Nanobody design against a bacterial Roadblock/LAMTOR2 domain protein

The target was a bacterial protein containing a Roadblock/LAMTOR2 domain. Its site spanned loops, strands and neighbouring helices, and mixed acidic side chains with hydrophobic ones.

The target sequence was: MMVERLRELQASSPDIEASAIVSVDGLTIASALPQGVEEDRVSAMSAAMLSLGERIANELGRGSLDQVYIKGEKGYVVLMSVGEEAVLTALAREQAKLGLLFLDMRRAAEDLTKMI

The starting nanobody was: EVQLVESGGGLVQAGGSLRLSCAASGSISNASLLGWYRQAPGKQRVVVASILSSGETLYSNSVKGRFTISRDNAKNTVYLQMNSLKPEDTAVYYCWLRLRGRRFYWGQGTQVTVSS

Predicted structure:
């Protein structure tokens, strides 16, 4: 069910190349990854982004972390909370439109929160 | 503040089993995530197993099928049953828990050494 929702996200948002649901301590709950993308590496990097992002948000008075995005030369990594225990991470192509990407991921995260 | 004390570590031959215990000084029933991580000499800490608040258990790929995490809320204790141990499982094992509100607590660790 969760894997199906990830596949639906990627089908409706073709700029998303990979997605996963990761526990906040860095274990994979579900994933839809292409060949050559290592599940454990995506999960470990998601937990690292969450840990640092939460620390930054708290120390700088920004409240609870909601989302993190990283823009590289070849695309984006976006992380959004799924409840208190998990996060949705997506890898997106550089041509992705950020507004649409965030909207699609927010809707998926809301659906996934109900499935945990 | 919650204190965590790990026990059950030791020296064991490859193929053997150990059961780690983590006693908490307070109730763990309100923890949002419970888990075990390990750190081998010269390596970064990695998570090996966790329990979500739903009761769902998660495992890293390196320990799936060999390790089992469980909890006993009445005893405020988390367990890690480790079977079919390998030399690469040698590490200090730490339990940890996250209470709602994103507070993390860690134990002092217990040494597991697996001889070939």
């Amino acid at each position: 069910m969760m894997v199906e929702r990830l596949r639906e996200l990627q089908a409706s948002s073709p700029d998303i190349e990979a997605s996963a649901i990761v526990s906040v301590d860095g274990l994979t709950i579900a994933s839809a990854l292409p060949q050559g993308v290592e599940e454990d590496r995506v999960s470990a990097m998601s937990a690292a982004m969450l840990s640092l992002g939460e620390r930054i948000a708290n120390e700088l008075g920004r409240g609870s972390l909601d989302q993190v995005y990283i823009k590289g030369e070849k695309g984006y990594v976006v992380l959004m909370s799924v409840g208190e225990e998990a996060v949705l991470t997506a890898l997106a192509r550089e041509q992705a439109k950020l507004g649409l990407l965030f909207l699609d991921m927010r809707r998926a995260a809301e659906d996934l929160t109900k499935m945990i | 503040e919650v204190q965590l004390v790990e026990s059950g570590g030791g020296l064991v031959q490859a193929g053997g089993s150990l059961r780690l215990s983590c006693a908490a000084s307070g109730s763990i029933s309100n923890a949002s995530l419970l888990g075990w991580y390990r750190q081998a000499p010269g390596k970064q800490r990695v998570v090996v197993a966790s329990i979500l608040s739903s009761g769902e258990t998660l495992y890293s790929n390196s320990v799936k099928g060999r390790f089992t995490i469980s909890r006993d809320n009445a005893k405020n204790t988390v367990y890690l049953q480790m079977n079919s141990l390998k030399p690469e499982d040698t590490a200090v094992y730490y339990c940890w828990l996250r209470l709602r509100g994103r507070r993390f607590y860690w134990g002092q660790g217990t040494q597991v050494t697996v001889s070939s």

Residues were numbered sequentially along each chain, without an antibody numbering scheme. However believable they sound, all the structures and binding effects here were computed, never measured.

At the start, binder L33, V47, S50 and W96 gathered around target D25, while binder L52 and L58 lay against target I29. Binder S53, N61 and R98 made polar contacts with target E85, D40 and E54, respectively. Each step altered the binder and was compared with the parent sequence, meaning the best design up to that point.

The first step substituted T to L at position 57 in CDR2 and R to F at position 98 in CDR3, and the binder was predicted to bind far worse. T57 had no lasting target contact, but R98 had rested on target V24 and formed a salt bridge with E54. The variant could not be placed reliably on the target. Phenylalanine cannot pair with a carboxylate, so the lost bridge was a plausible cause, though neither substitution was tested alone.

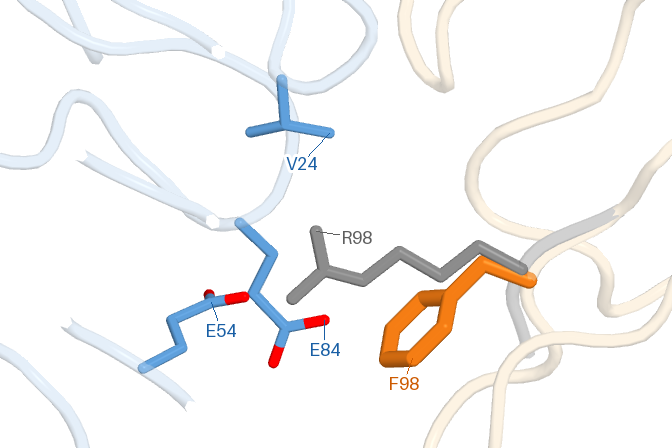
R to F at position 98, overlaid on the parent's pose near target V24, E54 and E84, with the old side chain gray, the new one orange and target residues blue. Dashes in these pictures mark polar contacts in a single prediction; only those that persist from model to model count as bonds in the text.

Introducing R to L at position 102 in CDR3 brought a decline in predicted binding. The arginine had only grazed target L65, yet with leucine there was no dependable binding pose. So faint a contact did not explain the loss.

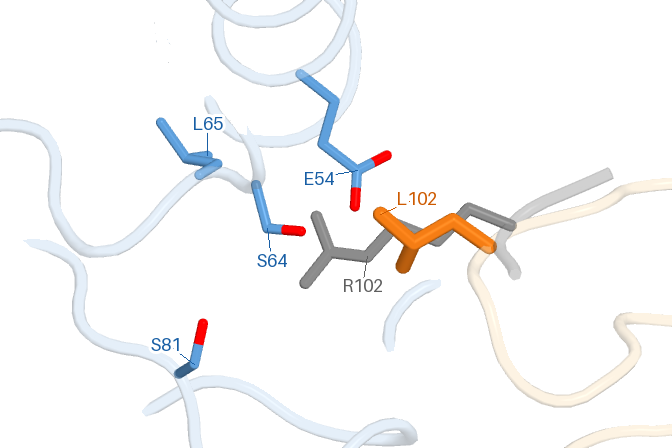
R to L at position 102, with target E54, S64, L65 and S81.

After L to T at position 33 in CDR1 and L to F at position 58 in CDR2, computed binding was greatly reduced. L33 had packed against target D25, and L58 against target L27 and I29. The variant's placement was uncertain. Either the smaller, more polar threonine or the bulkier ring could have disturbed that packing.

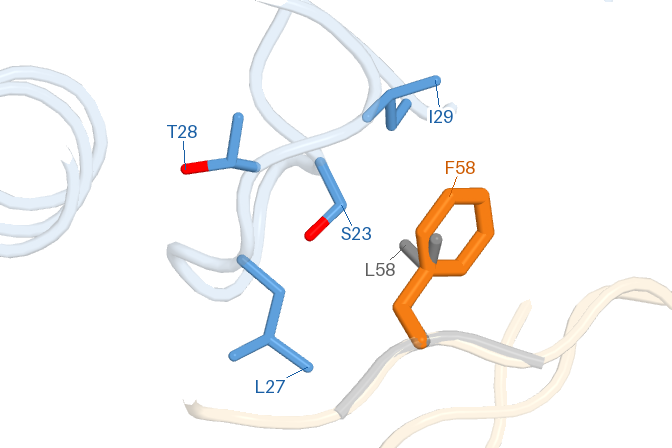
L to F at position 58, overlaid on the parent's pose beside target L27, T28 and I29.

For the variant with L to Y at position 52 in CDR2 and R to I at position 100 in CDR3, predicted affinity fell steeply. L52 had sat against target I29 and E85, whereas R100 only brushed target E84. No convincing complex emerged. Position 52, being more involved in the interface, was the likelier source of trouble.

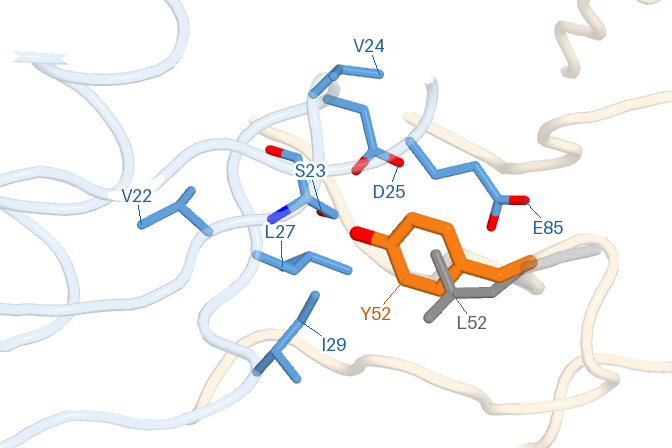
L to Y at position 52, overlaid on the parent's pose among target S23, I29 and E85.

With L to M at position 33 and, again, L to Y at position 52, the modelled interaction lost much of its strength. Both leucines had packed on the target, and their replacements gave no trustworthy pose. Tyrosine had now featured in two large losses, suggesting that its ring and hydroxyl fitted poorly near target I29, although methionine could have contributed.

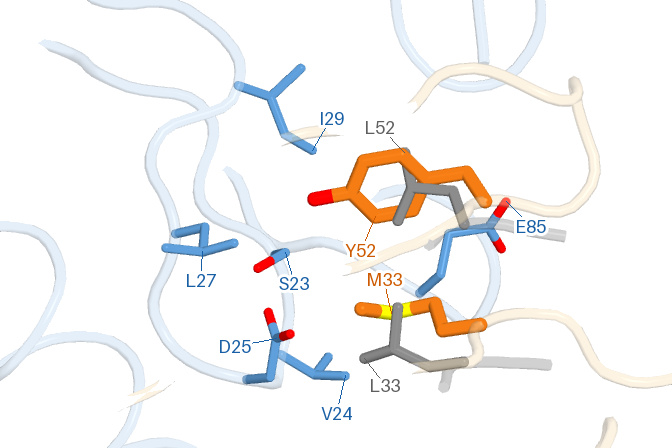
L to Y at position 52 and L to M at position 33, with target D25, I29 and E85.

Against the parent sequence, L to I at position 33 with R to Y at position 100 was predicted to bind worse. The first substitution reshaped a side chain lying on target D25, and the second removed a positive charge near target E84. Without a reliable pose, their effects could not be separated.

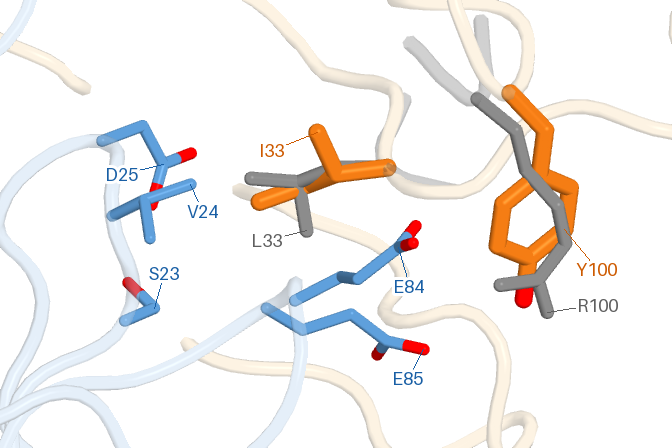
L to I at position 33 and R to Y at position 100, overlaid on the parent's pose near target D25, E84 and E85.

When R to G at position 102 was made, the binder was expected to bind about equally well. The passing contact with target L65 disappeared, apparently at no cost. The earlier decline with leucine therefore seemed to reflect what had been added more than the missing arginine.

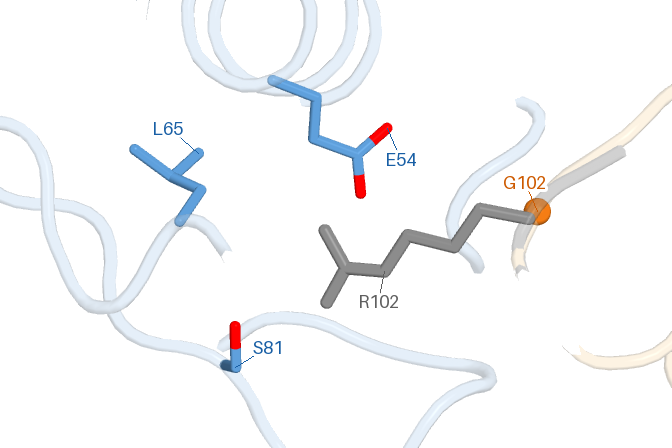
R to G at position 102, with target E54, L65 and S81.

Introducing L to I at position 33 with S to R at position 53 in CDR2 improved predicted binding. Where leucine had met target D25, isoleucine packed against V24 and E85. S53 had hydrogen-bonded to target E85, while R53 only skimmed E84 and E85, and binder R98 gained a hydrogen bond to the backbone of target E84. Better hydrophobic packing and a positive charge near the glutamates may both have helped. Since I33 had also appeared in a weaker variant, it could not take the credit alone. This pair was carried forward in the new parent sequence.

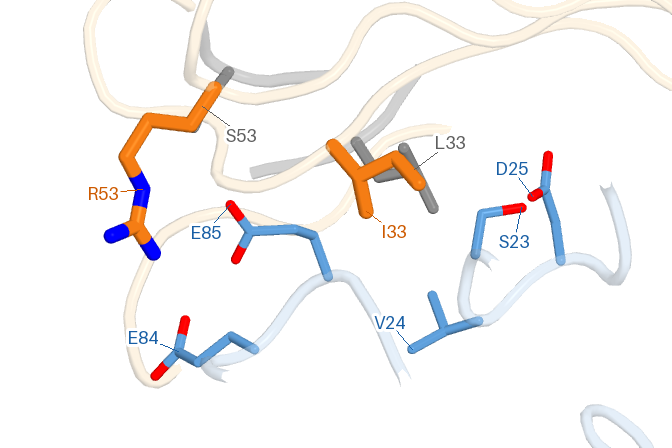
L to I at position 33 and S to R at position 53, with target V24, D25, E84 and E85.

After S to N at position 32 in CDR1 and L to D at position 52, computed binding was sharply reduced. S32 had lain at the fringe of target E84 and E85, and L52 had packed on I29 and E85. The variant had no reliable placement. Aspartate probably suffered from both lost hydrophobic contact and repulsion from target E85.

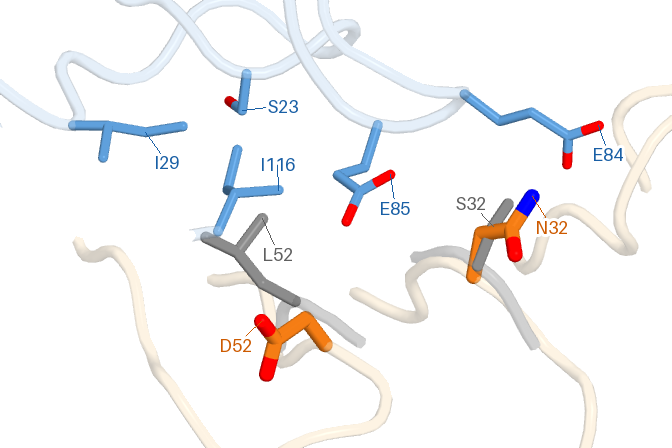
L to D at position 52 and S to N at position 32, overlaid on the parent's pose near target I29, E84 and E85.

For the variant with S to T at position 50 in CDR2 and L to W at position 52, predicted affinity dropped a long way. S50 had hydrogen-bonded to target D25, close to where L52 met I29, and the altered pair yielded no credible pose. Threonine kept a hydroxyl, but its extra methyl or the large tryptophan ring may have crowded the site.

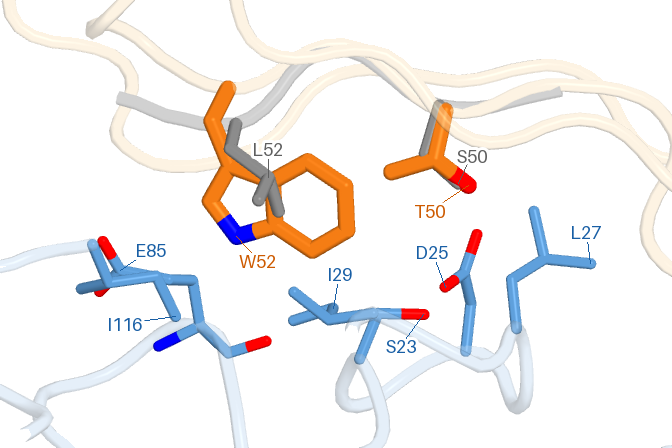
L to W at position 52 and S to T at position 50, overlaid on the parent's pose near target D25, I29 and E85.

With E to I at position 56 in CDR2, the modelled interaction gained strength. The glutamate had made only glancing contact with target M2 and I29, whereas isoleucine packed against target I116. Binder R100 settled onto target E84, although binder R98 and G101 lost their hydrogen bonds to it and binder L52 left target I29. A nonpolar side chain presumably suited this hydrophobic patch, and shedding a negative charge may have helped against an acidic site. I56 joined the parent sequence.

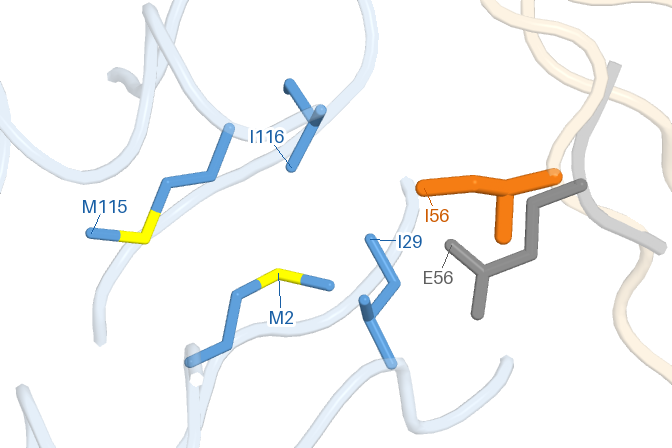
E to I at position 56, with target M2, I29, M115 and I116.

Relative to that parent, R to D at position 100 was predicted to bind about as well. Aspartate largely withdrew from target E84, but binder S32 packed against that glutamate and binder R53 formed a salt bridge with it. These neighbours may have compensated for the charge reversal. The parent sequence was retained.

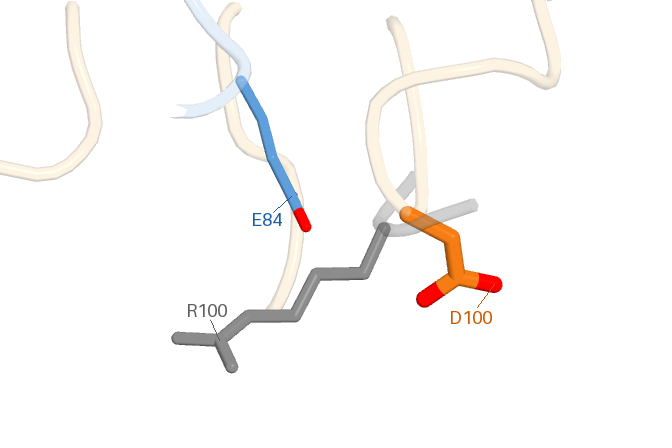
R to D at position 100, with target E84.

When S to L at position 32 and L to F at position 52 were made, the binder was expected to perform much as before. L32 packed against target E84 and E85, which serine had scarcely reached, and F52 extended the leucine's contact with target E85 to S23 and I29. Binder R98 took over from I33 on target V24, and binder G101 regained its bond to target E84. An aromatic ring could thus be accommodated at position 52, at least alongside L32, but the added packing brought no advantage and was not kept.

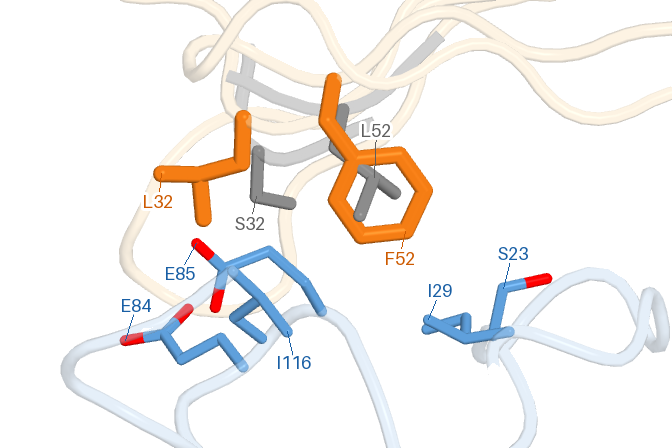
L to F at position 52 and S to L at position 32, with target S23, I29, E84 and E85.

Introducing R to Y at position 53 with R to I at position 102 weakened predicted binding. Tyrosine, like the arginine before it, only grazed target E85. R102 had by now packed on target S64, whereas isoleucine merely brushed E54 and N58. Losing positive charge may have mattered, and the result echoed that of leucine at 102, but the cause was not isolated.

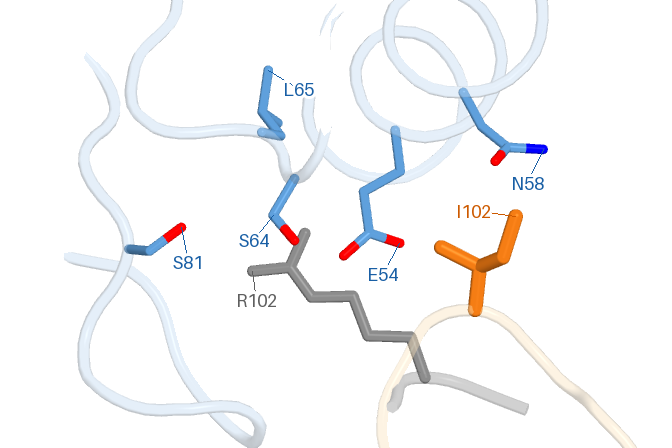
R to I at position 102, with target E54, N58, S64 and L65.

After L to V at position 58, computed binding was reduced. Valine still touched target L27 and I29, just as leucine had. The shorter side chain probably filled the space against that hydrophobic pair less well.

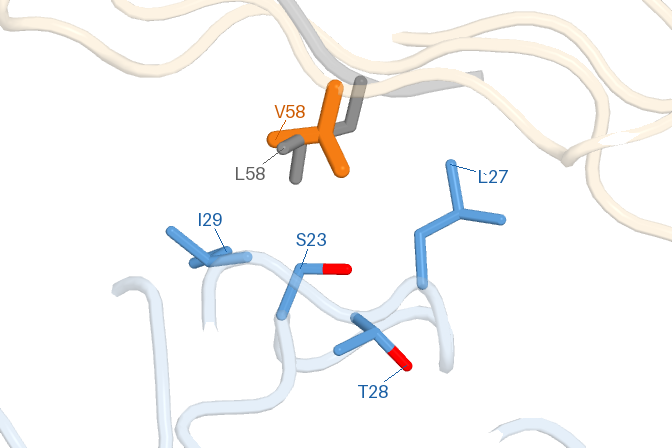
L to V at position 58, with target L27, T28 and I29.

For the variant with L to M at position 34 in CDR1 and L to A at position 99 in CDR3, predicted affinity improved. Neither position held a steady target contact, before or after. Elsewhere, binder S32 packed on target E85, the backbone of binder R53 hydrogen-bonded to it, and binder R98 rested on target V24, while binder R100 loosened from target E84. The benefit was presumably indirect, through how the loops were supported. Both substitutions entered the parent sequence.

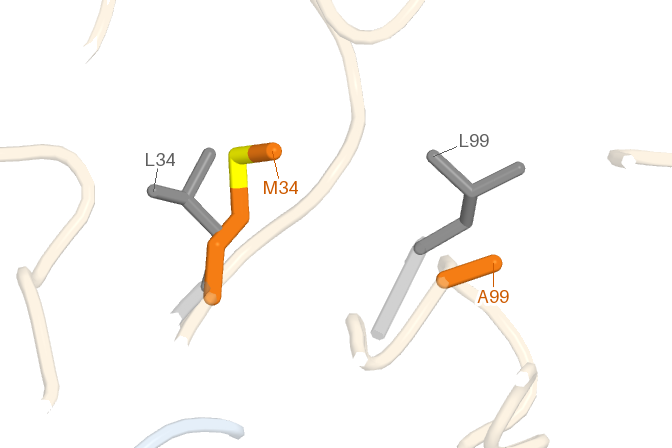
L to A at position 99 and L to M at position 34, with no target residue close enough to draw.

With R to D at position 100 and R to G at position 102, the modelled interaction kept roughly the parent's strength. R102 now had a salt bridge to target E54 and a hydrogen bond to the backbone of L65, which glycine gave up, and D100 sat near the like charge of target E84. Binder R98 and G101 gained hydrogen bonds to E84, perhaps offsetting those costs. Neither substitution was kept.

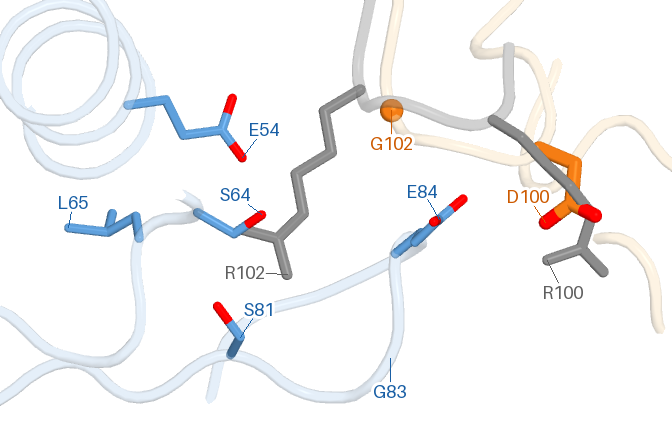
R to G at position 102 and R to D at position 100, with target E54, L65 and E84.

Against the parent sequence, I to Q at position 33 with L to H at position 52 was predicted to bind far worse. I33 had packed on target V24 and E85, and L52 on E85. With both made polar, no dependable pose remained, consistent with a need for nonpolar packing there.

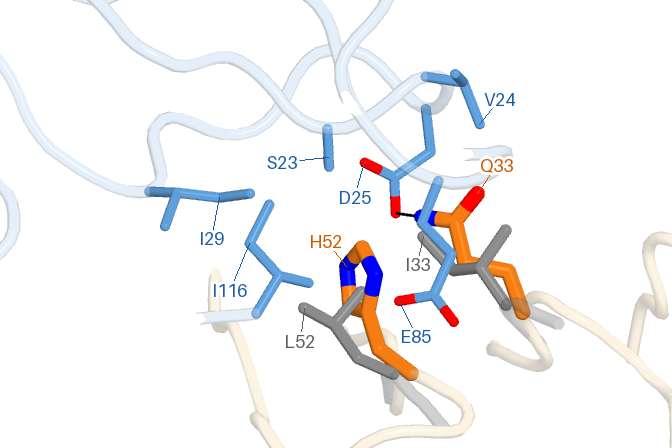
I to Q at position 33 and L to H at position 52, with target V24, D25, I29 and E85.

When R to D at position 100 was made alone in this parent, the binder was expected to bind about equally well. Arginine had only skimmed target E84, and aspartate made no lasting contact, suggesting that this charge mattered little.

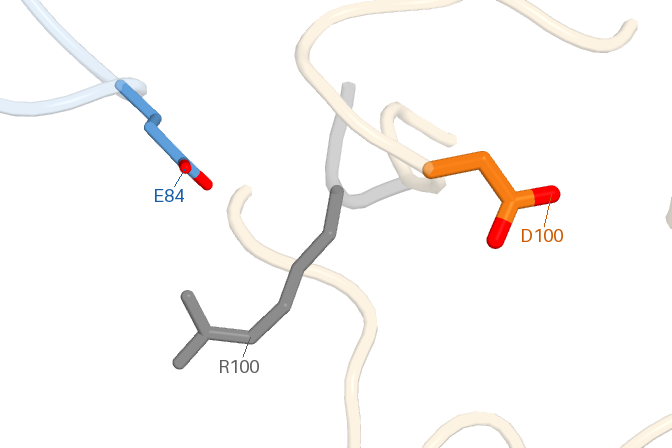
R to D at position 100, shown with target E84.

The best design carried L to I at position 33, L to M at 34, S to R at 53, E to I at 56 and L to A at 99. It was predicted to bind far better than the start, with a confidently modelled interface.

Its sequence was: EVQLVESGGGLVQAGGSLRLSCAASGSISNASIMGWYRQAPGKQRVVVASILRSGITLYSNSVKGRFTISRDNAKNTVYLQMNSLKPEDTAVYYCWLRARGRRFYWGQGTQVTVSS

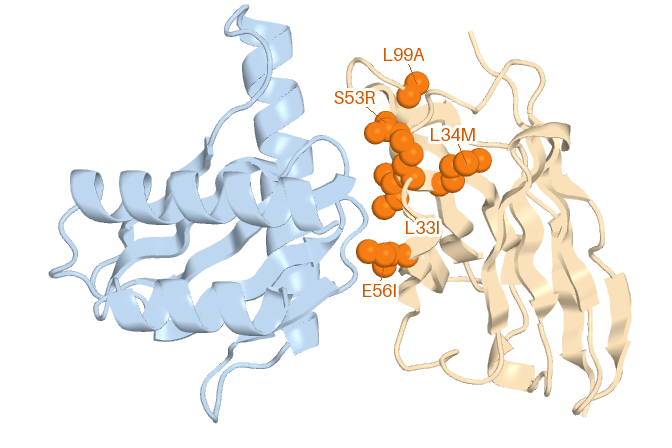
The final complex, with the target pale blue, the binder pale orange and side chains that differ from the start as orange spheres.

In the end, the predictions favored nonpolar binder side chains at the main packing positions: isoleucine at 33 against target V24 and E85, leucine or possibly phenylalanine at 52 by E85, isoleucine at 56 against I116, and leucine at 58 against L27 and I29. Binder V47, S50 and W96 stayed around target D25, while binder N61 hydrogen-bonded to target D40 and R98 paired with target E54, though none was probed alone. Binder R53, M34 and A99 arrived in favorable pairs, and positions 100 and 102 tolerated aspartate and glycine, respectively.

The predictions argued against shortening L58 to valine and against leucine, or perhaps isoleucine, at 102. With less certainty, since these came in pairs, they also disfavored removing R98, polar residues at 33 or 52, and tyrosine or tryptophan at 52.